# Shaping a nanobody against an Aspergillus CENP-V/GFA protein

The target is a CENP-V/GFA domain-containing protein from Aspergillus, possibly just one domain of it.

Target sequence: MSDEKSYTASCHCGNVKLSFSKSPPIEEGDVVSCNCSICHINGYMLTFVPTSKVTFEMDKDAVSGYRFASRNYPHYFCRTCGTSMYAQADLPGKEDQPTGINVRAIQGIDIKSLKVREYDGKNLL

Starting nanobody: EVQLVESGGGLVQAGGFLRLSCELRGSSEFIFMDAWFRQAPGKEREFVAGMFLGPYYAEFVKGRFTISRDNAKSTVYLQMSSLKPEDTAIYFCARANRVVTLRDADEYEYWGRGTQVTVSS

Predicted complex (target, then binder):
Amino acid sequence: MSDEKSYTASCHCGNVKLSFSKSPPIEEGDVVSCNCSICHINGYMLTFVPTSKVTFEMDKDAVSGYRFASRNYPHYFCRTCGTSMYAQADLPGKEDQPTGINVRAIQGIDIKSLKVREYDGKNLL
Amino acid sequence: EVQLVESGGGLVQAGGFLRLSCELRGSSEFIFMDAWFRQAPGKEREFVAGMFLGPYYAEFVKGRFTISRDNAKSTVYLQMSSLKPEDTAIYFCARANRVVTLRDADEYEYWGRGTQVTVSS
Repeated sequence: MSDEKSYTASCHCGNVKLSFSKSPPIEEGDVVSCNCSICHINGYMLTFVPTSKVTFEMDKDAVSGYRFASRNYPHYFCRTCGTSMYAQADLPGKEDQPTGINVRAIQGIDIKSLKVREYDGKNLL
Repeated sequence: EVQLVESGGGLVQAGGFLRLSCELRGSSEFIFMDAWFRQAPGKEREFVAGMFLGPYYAEFVKGRFTISRDNAKSTVYLQMSSLKPEDTAIYFCARANRVVTLRDADEYEYWGRGTQVTVSS
């Protein structure tokens, strides 16, 4: 059994907040850097948790979703300040899919200490 | 305990089709990744298709196979069409409860026993 740690992430203006717990802690595992264009441009580093384990604190329209390529996994950003926050499937049964959380938005996390796994998301086929 | 149960294999003529199924039993853990691998006699196990944030396919598959998932049934499918004799192999499903390198069989935590697919010319 690995330790569990709780995290809170927020956009710059505070309109979009989320919280979740992860075991093992993010700091003890890998974060994902995907080579798809959106992740490259925005500098996303992602950790993944089950969507059902993420609590959102935001108005319904506080984020905008951006669909690209296959349109299977929109990337969401704060509509007010533009902070890239998470990526989440919008298909039926989304609660059974992972949510990718931009670790750069997590409060109190030491980005420099994180181990990065490079992931070839656009060229696996 | 945790068990992956494949079904849907069999004998089919070239140009035919099959649908493989892989059901997860005995686990409540969240599954992040699903994949199909295959192994022909005398060859190494090779990646066929995977599911993580969307479908991914080996280059030899393009346009012929489709991976899909039914979360309510905890089942992943491989719909195979335009089958060729070169597709003859044992097909295995694999699953992981963490993010892994999709094509790296050694990283997957759960494996089925495999289902034989035989494509006659």

The site combines strand residues such as Phe48, Arg117 and Tyr119, loop residues such as Pro50, Tyr73 and Pro98, and the helical Leu124. Numbering is sequential along each chain rather than following an antibody scheme, and mutated residues always belong to the binder.

Nothing here is measured: all structures and outcomes are computer predictions. Each trial starts from the best design so far and is compared with it.

## Trial 1: glutamine in place of Gly54, tyrosine in place of Arg98

Q: Gly54 in CDR2 has no steady contact, and Arg98 in CDR3 lies near the target's equally positive Arg117. How would this variant fare?

A: Likely worse. No reliable pose emerges, so the contacts offer no explanation.

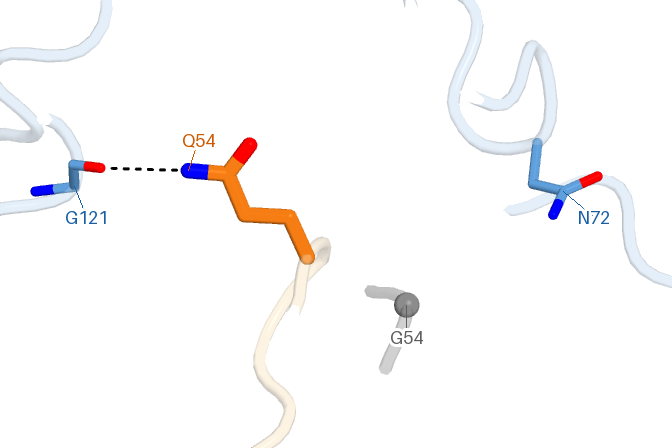
Glutamine in place of Gly54 near target Asn72 and Gly121, with the old side chain gray, the new orange and the target blue. The close-ups each come from a single predicted structure, whose polar contacts are dashed; a bond that most other predictions lack is treated as absent in the text.

## Trial 2: tyrosine in place of Phe30, leucine in place of Phe32, aspartate in place of Thr101

Q: Both CDR1 phenylalanines rest on target Pro50 and Pro98, Phe32 also meets Phe48, and Thr101 in CDR3 hydrogen-bonds to Arg117. Might poorer binding be expected?

A: No; predicted binding improves, and all three are kept. The pose shifts: Tyr30 retains both prolines, Leu32 holds target Phe48 and Pro98, and Asp101 only grazes Arg117 and Tyr119. Binder Arg98 leaves Arg117, perhaps easing repulsion, but no mutation can take sole credit.

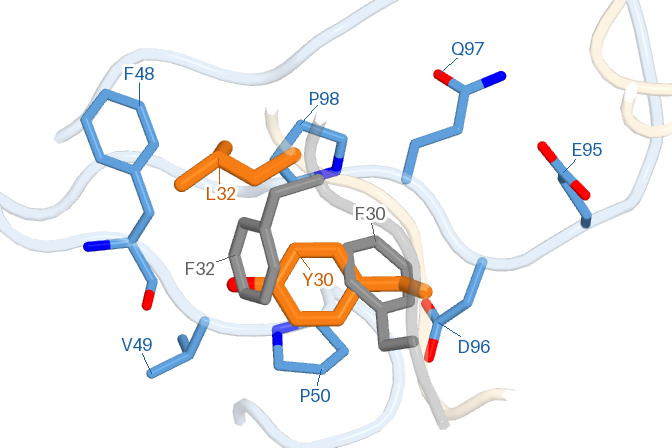
Tyrosine in place of Phe30 and leucine in place of Phe32, near target Phe48, Pro50 and Pro98.

## Trial 3: histidine in place of Tyr56, asparagine in place of Asp101, serine in place of Ala105

Q: Tyr56 in CDR2 contacts target Tyr119 and Leu124 and hydrogen-bonds to Asp120's backbone. Asp101 and Ala105 touch little or nothing. Claim: this variant binds better. Agree?

A: Disagree; it is predicted to be about equal and is not kept. His56 rests on target Leu125, which may offset lost contacts, while the other two remain peripheral.

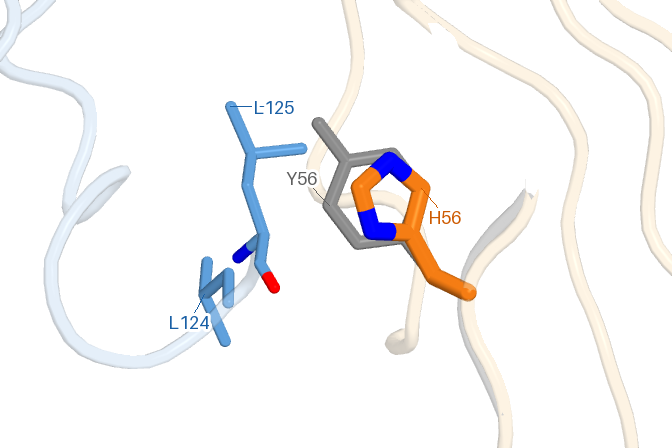
Histidine in place of Tyr56 near target Leu124 and Leu125, with the old binder overlaid on the new pose.

## Trial 4: alanine in place of Tyr30, methionine in place of Phe52, lysine in place of Tyr56

Q: Tyr30 covers target Val49, Pro50 and Pro98; Phe52 in CDR2 meets Val32, Phe48 and Tyr119; Tyr56 meets Tyr119 and Leu124. How would this variant compare?

A: Likely worse, with no dependable pose. Losing three aromatic rings plausibly removes too much packing surface.

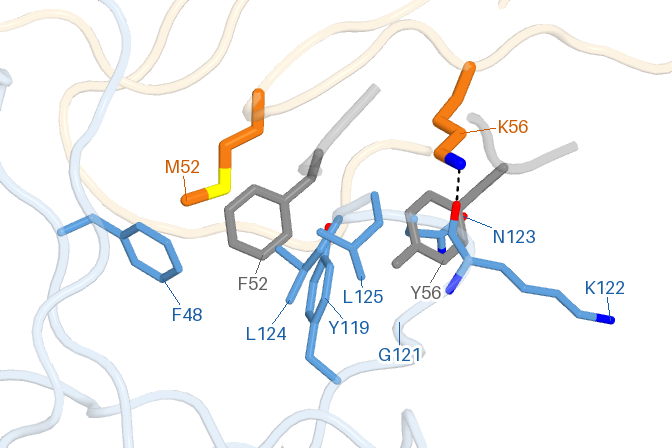
Methionine in place of Phe52 and lysine in place of Tyr56, near target Phe48, Tyr119 and Leu124.

## Trial 5: phenylalanine in place of Tyr30, tyrosine in place of Gly54, tryptophan in place of Val100

Q: Tyr30 lies on the target's prolines, Gly54 brushes Tyr73 and Leu124, and the backbone of Val100 in CDR3 hydrogen-bonds to Tyr119. Might binding weaken?

A: Yes, far poorer binding is expected. The two added bulky rings may not fit, though the pose is too uncertain to tell.

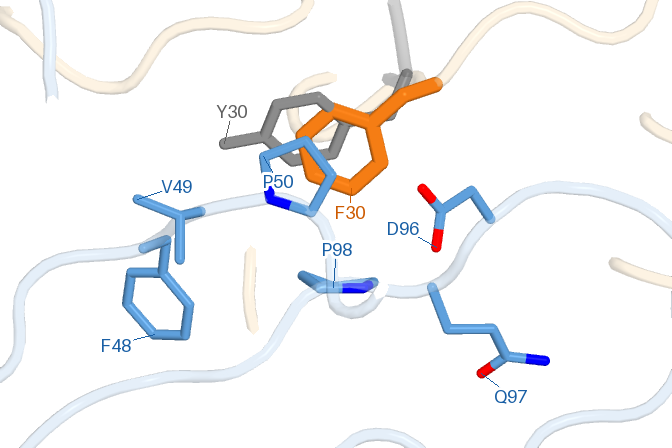
Phenylalanine in place of Tyr30, near target Pro50 and Pro98.

## Trial 6: tryptophan in place of Phe52, alanine in place of Pro55

Q: Phe52 sits against target Val32, Phe48 and Tyr119, while Pro55 in CDR2 has no steady partner. Claim: binding improves. Agree?

A: Disagree; it is predicted to worsen. The pose shifts, and Trp52 meets target Phe48 and Pro98 while binder Tyr30 and Leu32 lose Pro98. The larger ring may displace them, or the contact-free Ala55 may loosen the loop.

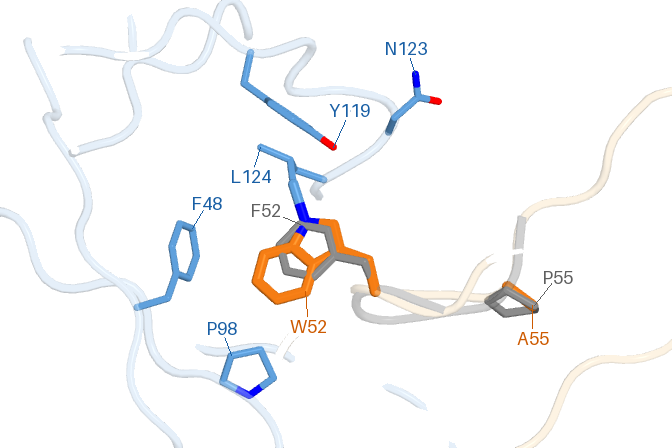
Tryptophan in place of Phe52 and alanine in place of Pro55, with target Phe48 and Pro98 and the old binder overlaid on the new pose.

## Trial 7: histidine in place of Tyr30, alanine in place of Tyr56, valine in place of Leu102

Q: The tyrosines contact target residues including Pro50 and Leu124, respectively. Leu102 in CDR3 leans on Tyr119 and bonds to it through its own backbone. How would this variant fare?

A: Likely far worse, without a credible pose. All three side chains shrink, probably thinning the interface.

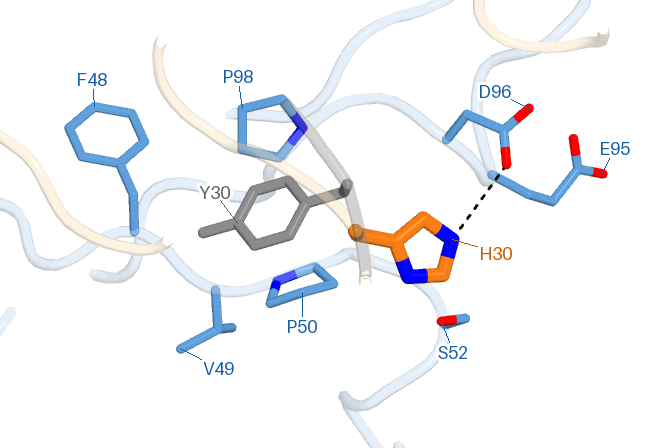
Histidine in place of Tyr30, near target Val49, Pro50 and Pro98.

## Trial 8: phenylalanine in place of Ile31, leucine in place of Gly54

Q: Ile31 in CDR1 has no steady contact, and Gly54 only skims target Tyr73 and Leu124. Might this variant bind more poorly?

A: No; it should bind better according to the model, and both mutations stay. In a shifted pose, Leu54 reaches target Asn72, Leu91 and Leu125, while Phe31 remains uninvolved. Leucine plausibly covers nonpolar surface that glycine leaves open, although its effect is not isolated.

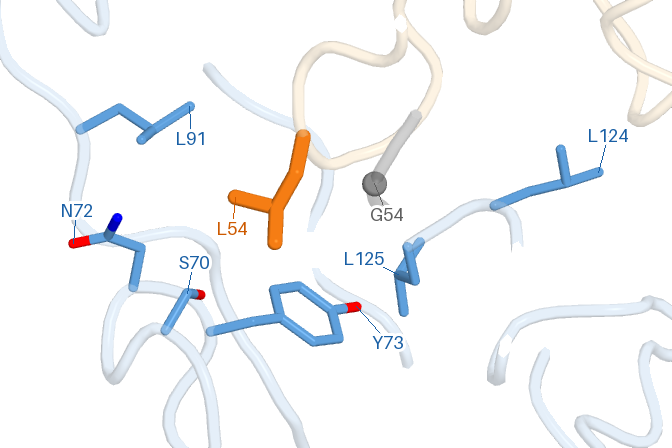
Leucine in place of Gly54, near target Asn72, Leu91 and Leu125.

## Trial 9: asparagine in place of Asp34, glycine in place of Leu54

Q: Asp34 in CDR1 has no steady partner, whereas Leu54 contacts target Asn72, Leu91 and Leu125. Claim: this is a better binder. Agree?

A: Disagree; the prediction is worse. Gly54 merely brushes target Tyr73, and Asn34 gains nothing. Lost leucine packing is the likelier cause, though both positions change.

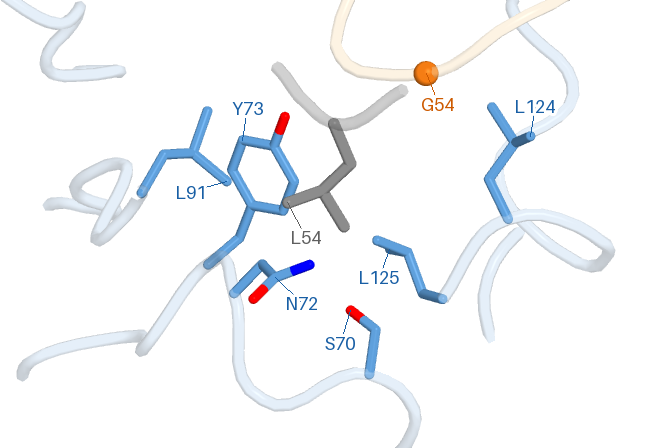
Glycine in place of Leu54, near target Asn72, Tyr73, Leu91 and Leu125.

## Trial 10: phenylalanine in place of Tyr30, histidine in place of Tyr56

Q: Tyr30 now rests on target Pro50 and hydrogen-bonds to Asp96's backbone, while Tyr56 lies against Leu124. How would this variant compare?

A: Likely worse. His56 keeps target Leu124 and adds a hydrogen bond to its backbone. Phe30 keeps Pro50 but lacks a hydroxyl to bond with Asp96, which may explain the decline.

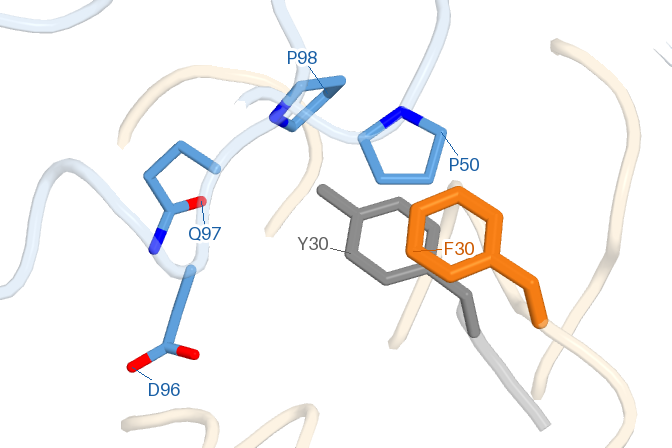
Phenylalanine in place of Tyr30, near target Pro50 and Asp96.

## Trial 11: phenylalanine in place of Tyr30, arginine in place of Tyr56, asparagine in place of Asp101

Q: Tyr30 engages target Pro50 and Asp96, Tyr56 meets Leu124, and Asp101 grazes Arg117. Might binding suffer?

A: Yes, poorer binding is expected. Phe30 again lacks the hydrogen bond, and Asn101 stays marginal. Arg56 trades packing for bonds to the target backbone at Lys122 and Leu125, perhaps a poor exchange where water competes.

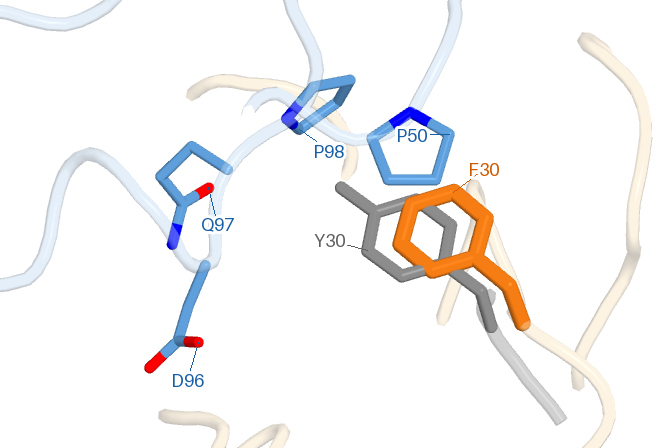
Phenylalanine in place of Tyr30, with target Pro50, Asp96 and Pro98.

## Trial 12: arginine in place of Tyr56, asparagine in place of Arg103

Q: Tyr56 and CDR3's Arg103 both press against target Leu124. Claim: this variant binds better. Agree?

A: Disagree; modelled binding is worse. Arg56 bonds to target Lys122's backbone, and Asn103 loses contact. Binder Phe52 and Leu53 take up Leu124, and Asp101 gains a salt bridge with Arg117, but these apparently do not compensate.

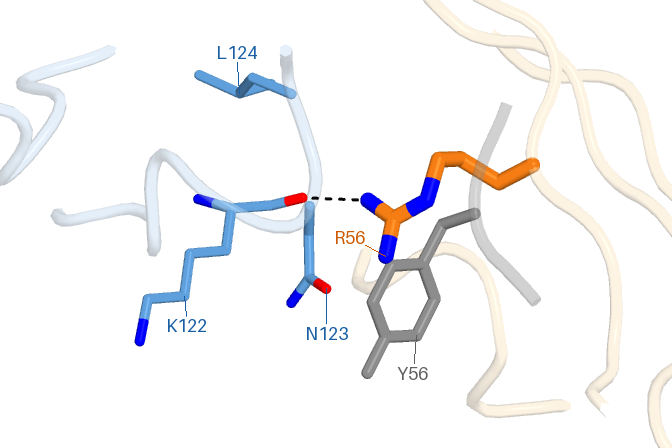
Arginine in place of Tyr56, near target Lys122 and Leu124.

## Trial 13: arginine in place of Phe52, glycine in place of Leu54

Q: Phe52 contacts target Phe48 and Tyr119, and Leu54 contacts Asn72, Leu91 and Leu125. How would this variant fare?

A: Likely far worse, with no trustworthy pose. Putting a charge on a largely nonpolar patch while removing leucine probably undermines CDR2's hold.

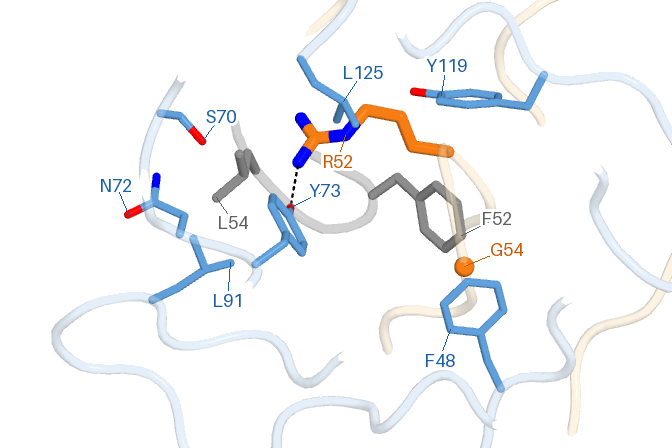
Arginine in place of Phe52 and glycine in place of Leu54, near target Phe48, Leu91 and Tyr119.

## Trial 14: aspartate in place of Pro55, histidine in place of Tyr56

Q: Pro55 hardly reaches target Leu91, and Tyr56 rests on Leu124. Might poorer binding be expected?

A: No; predicted binding improves, and both are carried forward. Asp55 forms a salt bridge with target Lys94, His56 retains Leu124, and binder Leu53 gains a backbone hydrogen bond to Gln97. The charge pair is the likelier contributor, since earlier His56 variants show no gain, but it is never tested alone.

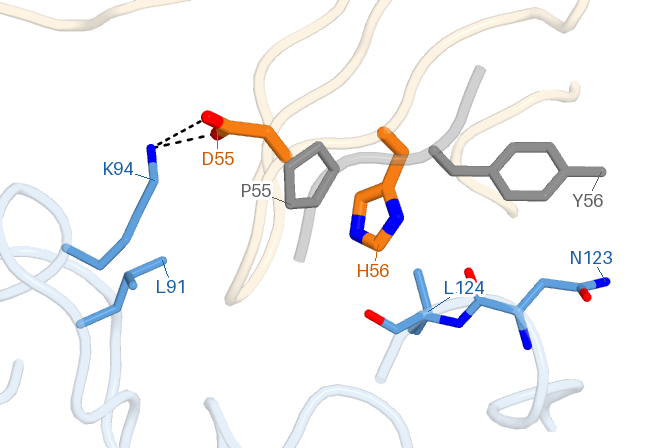
Aspartate in place of Pro55 and histidine in place of Tyr56, near target Lys94 and Leu124.

## Trial 15: methionine in place of Phe52, tyrosine in place of Asp101

Q: Phe52 now touches target Phe48 and Leu124, while Asp101 skims Arg117 and Tyr119. Claim: binding improves. Agree?

A: Disagree; it is predicted to be far worse, and the pose is unresolved. Flexible methionine may pack less well than a flat ring, or Tyr101 may crowd the interface.

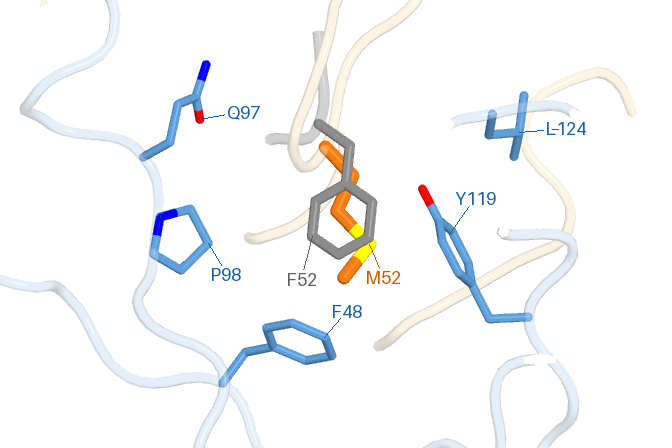
Methionine in place of Phe52, near target Phe48 and Leu124.

## Trial 16: histidine in place of Asp34, tryptophan in place of Tyr108

Q: Neither Asp34 in CDR1 nor Tyr108 in CDR3 steadily contacts the target. How would this variant compare?

A: Likely better, and both are kept. Neither new residue makes steady contact, but binder Phe52 gains target Pro98 and binder Leu53 gains Leu124. The effect may be indirect, through loop shape.

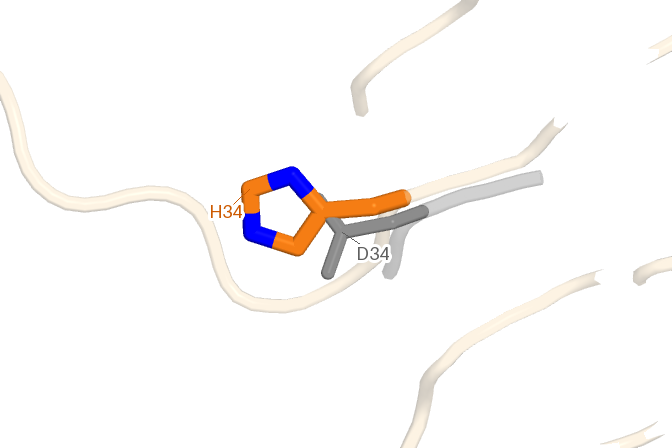
Histidine in place of Asp34, with no target residue close enough to draw.

## Trial 17: asparagine in place of Leu53, leucine in place of His56

Q: Leu53 in CDR2 nestles among target Phe48, Tyr73, Pro98, Leu124 and Leu125, its backbone bonding to Gln97. His56 touches Leu124. Might binding weaken?

A: Yes, far poorer binding is expected. Leu56 keeps target Leu124, but Asn53 retains only Tyr73. A polar amide probably suits this hydrophobic cluster badly.

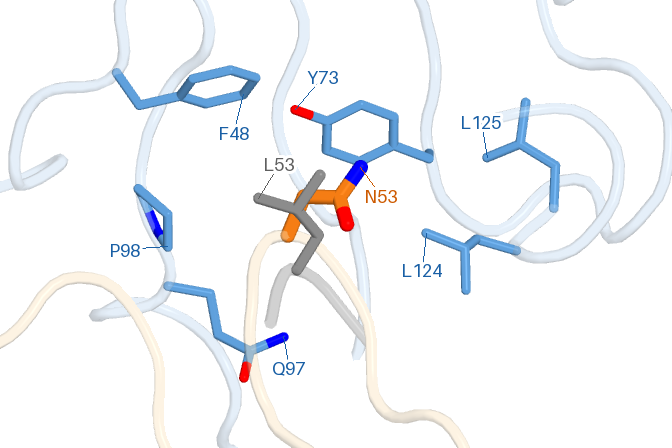
Asparagine in place of Leu53, near target Phe48, Tyr73, Pro98 and Leu124.

## Trial 18: valine in place of Phe52, methionine in place of Leu53

Q: Phe52 contacts target Phe48, Pro98 and Leu124, and Leu53 occupies the same cluster. Claim: this variant binds better. Agree?

A: Disagree; the prediction is far worse. Val52 meets target Phe48 and Tyr119, and Met53 meets Phe48, Tyr73, Ala87 and Pro98. Both lose Leu124, and binder Arg69 loses its salt bridge with Asp96. Both replacements are nonpolar, suggesting that shape matters too.

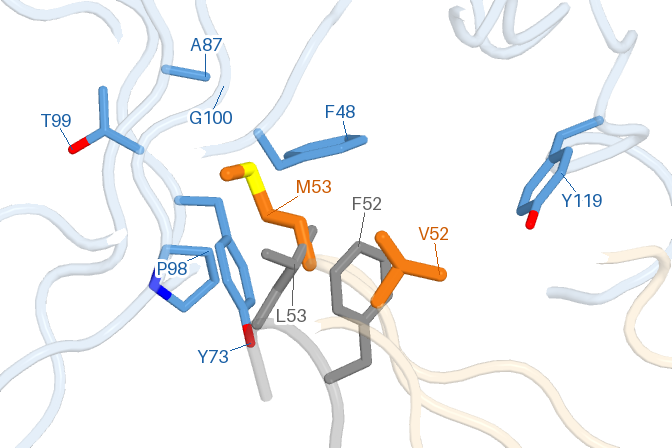
Valine in place of Phe52 and methionine in place of Leu53, near target Phe48, Tyr73 and Pro98.

## What this target wants from a binder

The best design comes from trial 16 and accumulates the mutations of trials 2, 8, 14 and 16. It is predicted to bind far better than the start, with a confidently modelled interface.

Final nanobody: EVQLVESGGGLVQAGGFLRLSCELRGSSEYFLMHAWFRQAPGKEREFVAGMFLLDHYAEFVKGRFTISRDNAKSTVYLQMSSLKPEDTAIYFCARANRVVDLRDADEWEYWGRGTQVTVSS

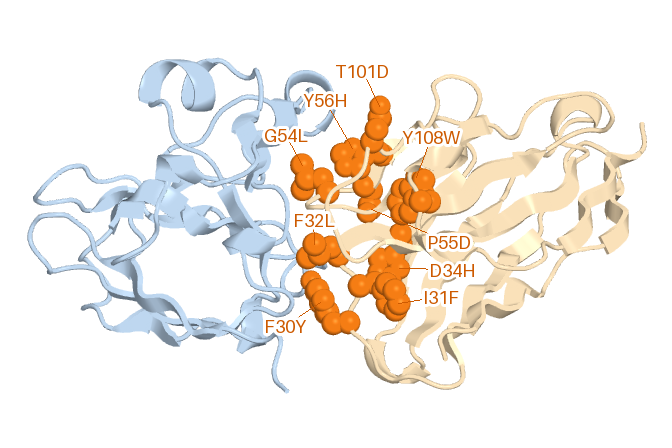
The final complex, with the target pale blue, the binder pale orange and the mutated side chains as orange spheres.

The predictions favor a hydrophobic CDR2 center, with Phe52 and Leu53 against target Phe48, Pro98 and Leu124, and Leu54 reaching Asn72 and Leu125. Around it, binder Tyr30 covers Pro50, Leu32 meets Phe48 and Pro98, and His56 rests on Leu124. In CDR3, Val99 adds nonpolar packing, and Val100's backbone bonds to target Tyr119.

At the rim, the models favor complementary charges: binder Asp55 with target Lys94, Glu107 with Arg117, and framework Arg69 with Asp96. Binder Arg98 still sits near the like-charged Arg117.

Although mutations are always tested in combination, the predictions argue against replacing binder Phe52 or Leu53, returning position 54 to glycine, giving up Tyr30, or putting lysine or arginine at position 56.